User: The target is a type II toxin-antitoxin system RelE/ParE family toxin from Verrucomicrobiota: MARVIWAETALRDLESIAEYIELEDPTAAKRVVRRVFEKTDQLIDFPESGSVPKLLRGTPYRRLISKPVLIYYRIEDEVAYVVHIVKEERAFDLSRIVESQK

The starting binder is this nanobody, numbered sequentially like the target: QVQLQESGGGLVQAGGSLRLSCAASGGTDRIVYLAWFRQAPGKAREFAAGILTIGDITDYEDSVKGRFTISRDNAKNTMYLQMNSLKPEDTAVYYCAAARTLDTSGLKSPSGFYYWGKGTQVTVSS

Here is the predicted structure of the unmutated complex.
């Protein structure tokens, strides 16, 4: 079983997305947040359940989908680190992954 | 540094109500999870209720569900615990706790929290 630890950058990403959705629909914003945590909780038992995008092959990084967001995490030992959350429509940016590791 | 101060404890008869407050200061914009723990005499400190600051998602220990309500007022940097239908077994020192990092596997353990208040006594008489 793995620990699931959120990087500060991932928490701020989710907060920004939730605040944006909240402007129109506070109930939907809460629902998105709950779904993200439900999805990342599956990493406790199945840390390798996320997909590996082409650009991240050979790295410890993986991705989960929790519409409308993508959840990027890395596996190190028995820990899944949630590092970045983006809206599904945005292009992936490797520099944001590197910044979260600092 | 985050500082936490509890208030609102006291003596109450069984069936009564109390509202605890936890005022937070010192870098509160980075707090991601807030919780109430309680410690009865001679017992370990135990999770009672928690709230995720993103989305105000709440969680409760089974013995308090339906009787306790955790909430917060972001503008005042204050968390609350409304305690209704109090029982003598609720007698404990209640502690406010805060985390700036989130280990979702450890949110019901004292080891998941770095910042603590000094505690407030709640005594429920029969």
């Amino acid at each position: 079983m793995a620990r699931v630890i959120w990087a500060e950058t991932a928490l701020r990403d989710l907060e920004s997305i939730a605040e944006y959705i909240e402007l129109e629909d506070p109930t939907a914003a809460k629902r998105v947040v709950r779904r993200v945590f439900e999805k990342t909780d599956q990493l406790i038992d199945f840390p390798e359940s996320g997909s590996v995008p082409k650009l991240l092959r050979g790295t410890p990084y993986r991705r989960l989908i929790s519409k409308p967001v993508l959840i990027y995490y890395r596996i190190e030992d028995e820990v899944a680190y949630v590092v970045h959350i983006v809206k599904e429509e945005r292009a992936f940016d490797l520099s944001r992954i590197v910044e979260s590791q600092k | 540094q985050v500082q936490l101060q509890e208030s609102g404890g006291g003596l109450v008869q069984a069936g009564g109500s109390l509202r605890l407050s936890c005022a937070a200061s010192g870098g509160t914009d980075r707090i991601v999870y807030l919780a109430w723990f309680r410690q009865a005499p001679g017992k370990a400190r135990e999770f009672a209720a928690g709230i995720l600051t993103i989305g105000d998602i709440t969680d409760y220990e089974d013995s308090v569900k339906g009787r306790f309500t955790i909430s917060r007022d972001n503008a005042k940097n204050t968390m609350y615990l409304q305690m209704n239908s109090l029982k003598p077994e609720d007698t404990a020192v209640y502690y406010c706790a805060a985390a700036r990092t989130l280990d979702t596997s450890g949110l019901k353990s004292p080891s998941g929290f770095y910042y603590w208040g000094k505690g407030t006594q709640v005594t429920v008489s029969s």

Model: Every structure and binding change here is a computational prediction, not an observation.

User: What happens to binding in the L102V+D103F mutant?

Model: It likely drops sharply. In the starting binder's CDR3, L102 forms a backbone hydrogen bond with target W6 and rests against W6, L11 and F37, while D103 lies against target I5 and makes a salt bridge with R3. The mutant has no reliable predicted pose. Shortening the leucine or removing the charge could each be responsible.

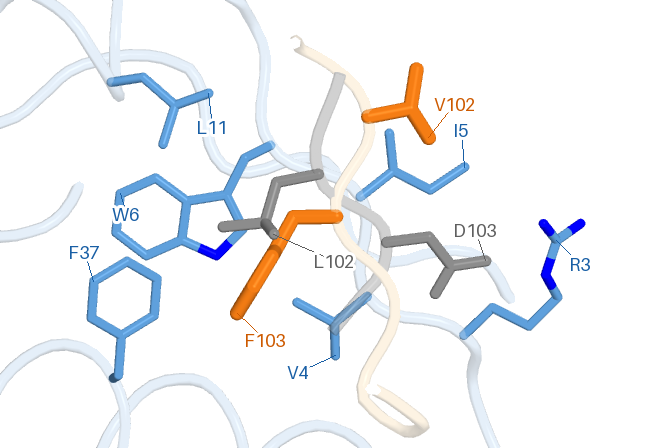
L102V+D103F near target R3, W6, L11 and F37, with old side chains gray, new ones orange and target residues blue. Each close-up shows one of several predicted models, with close polar atoms joined by dashes; the discussion ignores those that don't recur across predictions.

User: Is D29E a better binder than the baseline?

Model: No, they are predicted to be on par. Neither acidic side chain at this CDR1 position keeps a lasting contact with the target, so the extra length probably matters little.

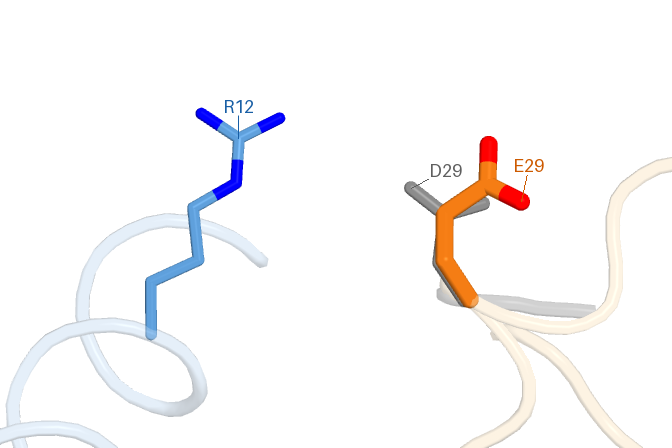
The binder's D29E mutation, shown with target R12.

User: Is I54N+D103I a weaker or stronger partner for the target?

Model: Much weaker, the predictions suggest. I54 in CDR2 sits against target L11, L14, E15 and V33, a mostly nonpolar helical patch that probably suits asparagine poorly. D103I also removes the charge that pairs with target R3. The mutant cannot be placed with confidence, and the two effects cannot be separated.

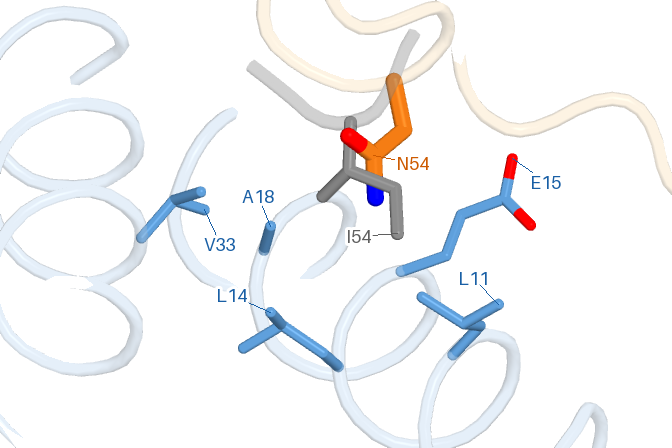
I54N laid onto the earlier design's pose, with target L11, L14, E15, A18 and V33.

User: How does I57P stack up against the baseline?

Model: Far behind in predicted binding. I57 in CDR2 lies along target K30 and R34, whose long side chains offer nonpolar stems. Proline reaches less far and constrains the backbone, which may explain why no convincing pose emerges.

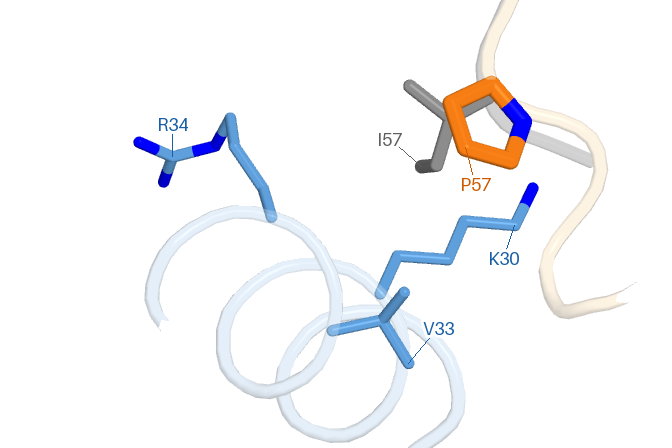
I57P beside target K30, V33 and R34.

User: What does I57E do to binding?

Model: It likely lowers it greatly. Glutamate might seem a natural partner for target K30 and R34, yet the mutant finds no dependable pose. Isoleucine's fit against their stems seems to matter more than an opposite charge.

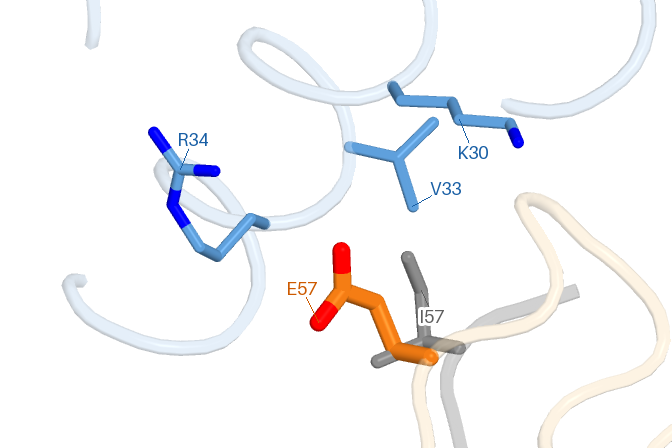
I57E beside target K30, V33 and R34.

User: Does T101K+D103E bind better than the baseline?

Model: Yes, it is predicted to, and it becomes the new baseline. E103 keeps the salt bridge with target R3 and the contact with I5, and now also lies against R3. Binder S105 gains a hydrogen bond to the backbone of target V4. Position 101 in CDR3 has no steady contact before or after, so the longer acid is the more plausible cause, though it is not tested alone.

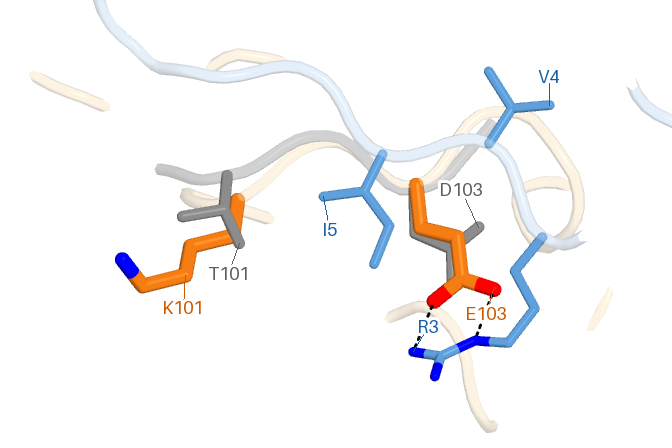
T101K+D103E with target R3, V4 and I5.

User: Does L52Q make a weaker or stronger partner?

Model: Apparently neither, so the baseline stays. Glutamine at this CDR2 position leans on target F37 as leucine does, and binder T104 gains a hydrogen bond to target D41. The site seems to tolerate a polar side chain that still reaches the ring.

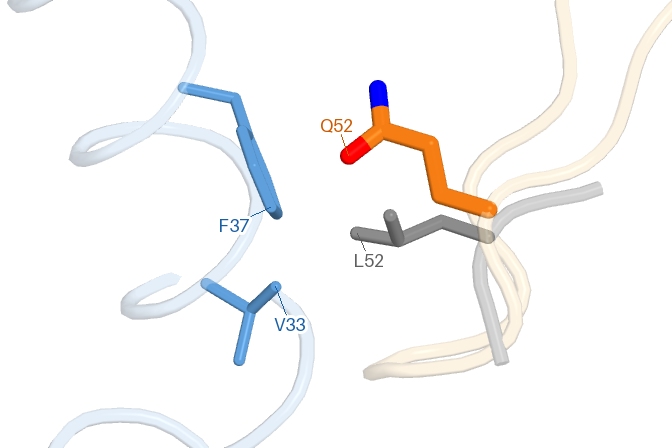
L52Q with target V33 and F37.

User: Where does I57D+S105I stand against the baseline?

Model: Far behind, by prediction, with no trustworthy pose. In the baseline, I57 covers target K30, V33 and R34, while S105 in CDR3 touches target R3 and I44 and hydrogen-bonds to the V4 backbone. Aspartate may repeat glutamate's problem at 57, and isoleucine at 105 adds bulk and removes a hydroxyl.

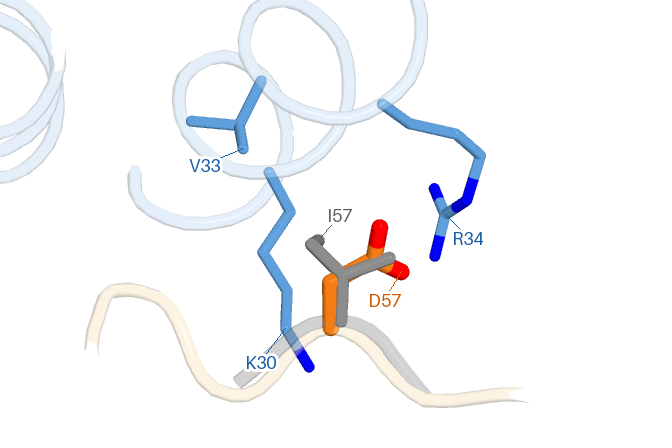
I57D laid onto the earlier design's pose, with target K30, V33 and R34.

User: What happens to binding with I54K+I57R?

Model: It likely falls a long way. K54 forms a salt bridge with target E15 but gives up L11, L14 and V33. R57 leaves target K30, V33 and R34 to touch F37 and pair with D41, to which binder T104 also gains a hydrogen bond. The new polar contacts apparently cannot replace the isoleucines' nonpolar packing.

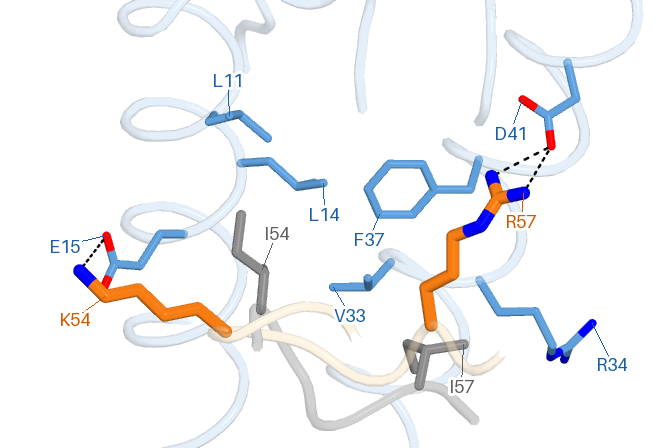
I54K+I57R with target L11, L14, E15, V33, R34, F37 and D41.

User: Is R30K a better binder than the baseline?

Model: No, the predictions put them level. Arginine and lysine at this CDR1 position both make a salt bridge with target E8, so either positive side chain seems to serve.

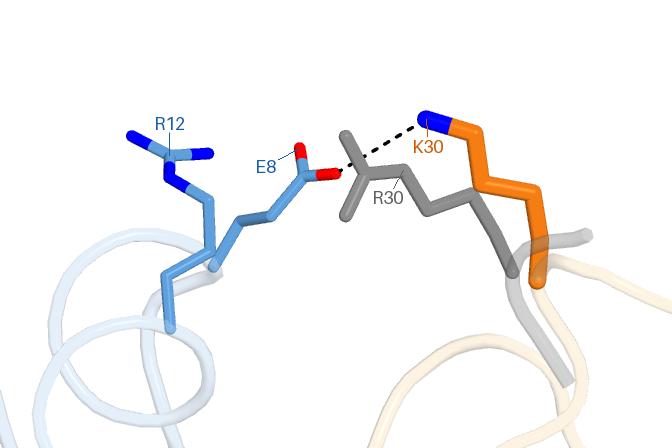
The binder's R30K mutation with target E8 and R12.

User: Is I57T+L102F a weaker or stronger partner?

Model: Far weaker, it appears, and its computed placement is uncertain. Threonine puts a smaller, more polar group where I57 meets target K30, V33 and R34. Phenylalanine may fit poorly in leucine's place among target W6, L11 and F37. Either could contribute.

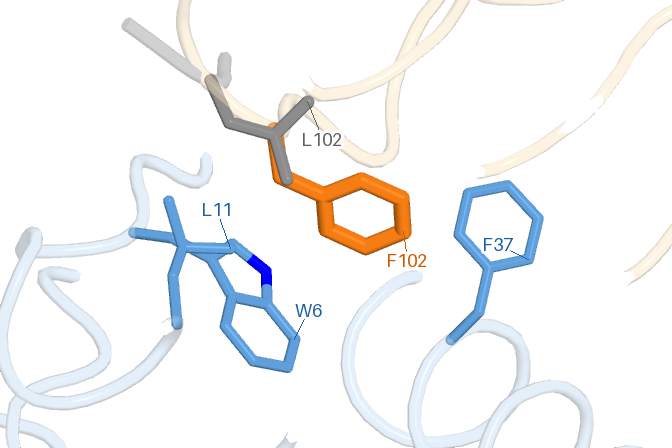
L102F with target W6, L11 and F37.

User: How does I57V+T104L compare with the baseline?

Model: Roughly level in predicted binding, so it is not kept. T104 in CDR3 touches target F37 and forms a backbone hydrogen bond with V4. Leucine preserves both and adds packing against target V4, W6, T40 and D41. However, V57 retains target V33 and R34 but loses K30, and binder S105 loses its contacts with target R3, V4 and I44. Gains and losses may cancel.

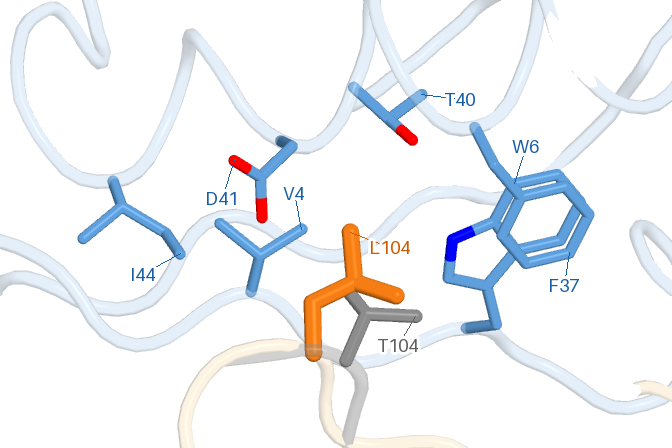
T104L with target V4, W6, F37, T40, D41 and I44.

User: What happens to binding in the L52F mutant?

Model: It likely goes up, and this mutant becomes the baseline. F52 rests on target F37, as leucine does. Binder I57 now reaches F37 too, while binder L102 and T104 lose touch with it. The larger side chain may cover the ring better, but the contacts alone do not settle why it wins.

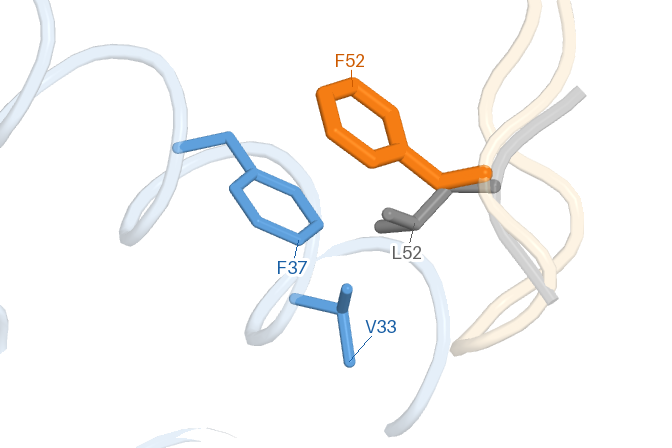
L52F with target V33 and F37.

User: Is E103L+T104I a better binder than the baseline?

Model: No, it is predicted to be much poorer, with no well-defined pose. Leucine cannot replace E103's salt bridge with target R3, and isoleucine adds bulk where T104 pairs with the backbone of target V4. Every mutant so far that removes the acid at 103 fares badly, but each carries a second mutation.

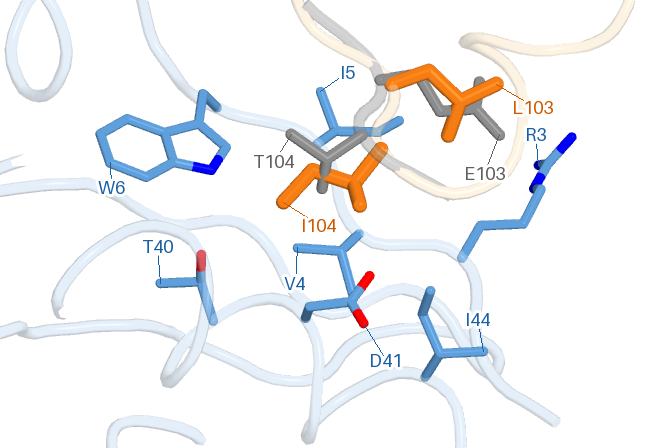
E103L+T104I with target R3, V4, I5, W6, T40, D41 and I44.

User: Is D56A+I57L a weaker or stronger partner?

Model: Much weaker, according to the predictions. D56 in CDR2 only grazes target K30, and alanine makes no lasting contact. L57 keeps just R34, losing target K30, V33 and F37, although binder L102 and T104 regain F37. Leucine is as nonpolar as isoleucine, so shape may matter at 57, but losing the neighbouring charge could also hurt.

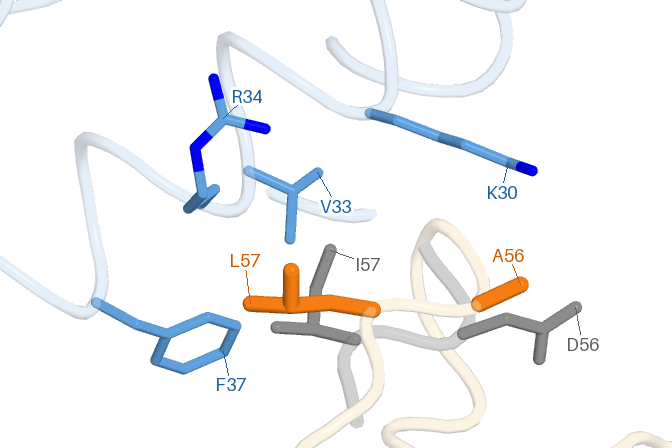
D56A+I57L with target K30, V33, R34 and F37.

User: How does V32S+I57T stack up against the baseline?

Model: Behind it, as modelled. Position 32 in CDR1 brushes target L11 with either side chain. T57 holds on to target R34 but loses K30, V33 and F37, while binder S105 picks up packing against target V4. The reduced coverage at 57 is the likelier cause, though the pair does not isolate it.

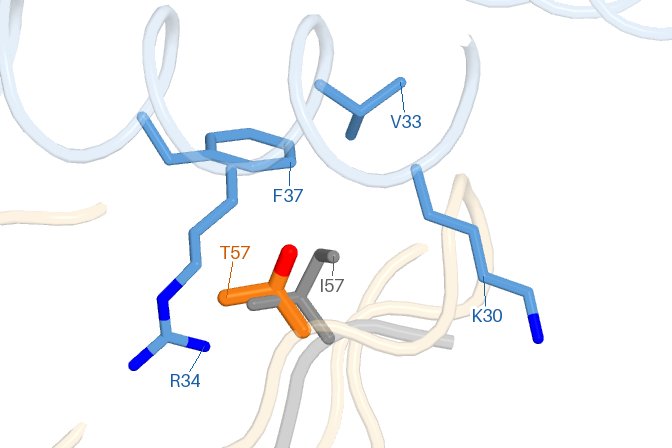
I57T with target K30, V33, R34 and F37.

User: What does F52I do to binding?

Model: It likely stays put, and F52 remains. Isoleucine still meets target F37, binder L102 and T104 return to that ring, and binder S105 settles against target V4. An aromatic residue at 52 therefore seems optional, perhaps because neighbours can share the coverage.

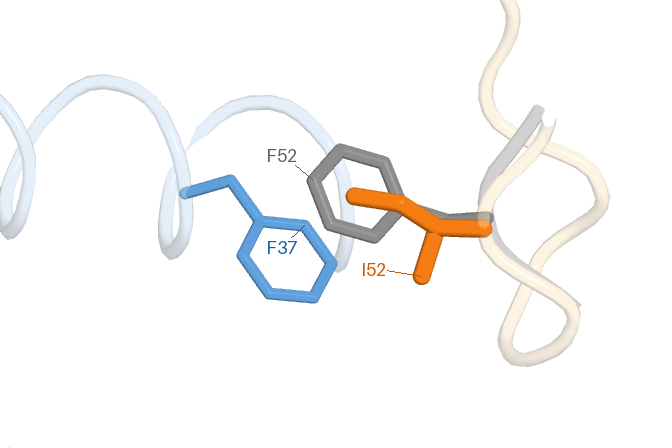
F52I with target F37.

User: Does G55M+T104L bind better than the baseline?

Model: Yes, it is predicted to bind better and is carried forward. G55 in CDR2 only skims target K30 and V33, whereas methionine spreads across A18, E22, A29, K30 and V33. L104 keeps the backbone hydrogen bond with target V4 and adds packing on V4, W6, T40 and D41. Binder L102 regains target F37, while I57 loses it and I54 loses target L14. Both new side chains plausibly help by covering more surface, but neither is tested alone.

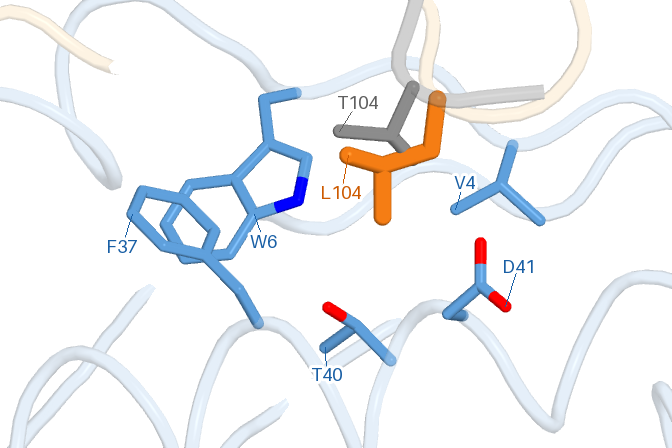
T104L with target V4, W6, F37, T40 and D41.

User: Which design is best overall?

Model: This last one, which carries L52F+G55M+T101K+D103E+T104L and is predicted to bind far better than the starting nanobody: QVQLQESGGGLVQAGGSLRLSCAASGGTDRIVYLAWFRQAPGKAREFAAGIFTIMDITDYEDSVKGRFTISRDNAKNTMYLQMNSLKPEDTAVYYCAAARKLELSGLKSPSGFYYWGKGTQVTVSS

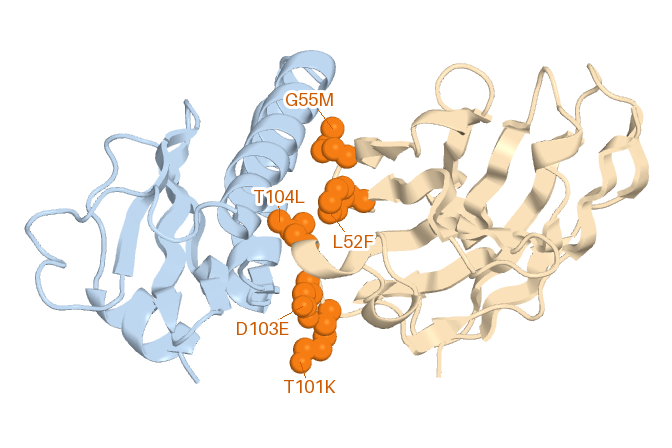
The final complex, with the target pale blue, the binder pale orange and side chains that differ from the start as orange spheres.

User: What does this target want from a binder?

Model: The predictions favor a CDR3 that runs along the target's N-terminal strand, with binder positions 102 and 104 forming backbone hydrogen bonds to target W6 and V4. The best design has leucine at both, an acid at 103 to pair with target R3, and serine at 105 bonding to the V4 backbone.

On the target's helices, they favor nonpolar CDR2 side chains: isoleucine at 54 against L11, E15 and V33, methionine at 55 reaching toward A18 and A29, and isoleucine at 57 along K30, V33 and R34. Position 52 covers target F37, with phenylalanine or isoleucine doing about equally well. In CDR1, V32 touches target L11, and the conservative swaps at 29 and 30 make little difference.

The clearest things to avoid are proline or an acid at 57, despite the positive target residues nearby. Only valine at that position, paired with T104L, holds level. On the less certain evidence of double mutants, the predictions also discourage polar or charged residues at 54, valine or phenylalanine at 102, and losing the negative charge at 103.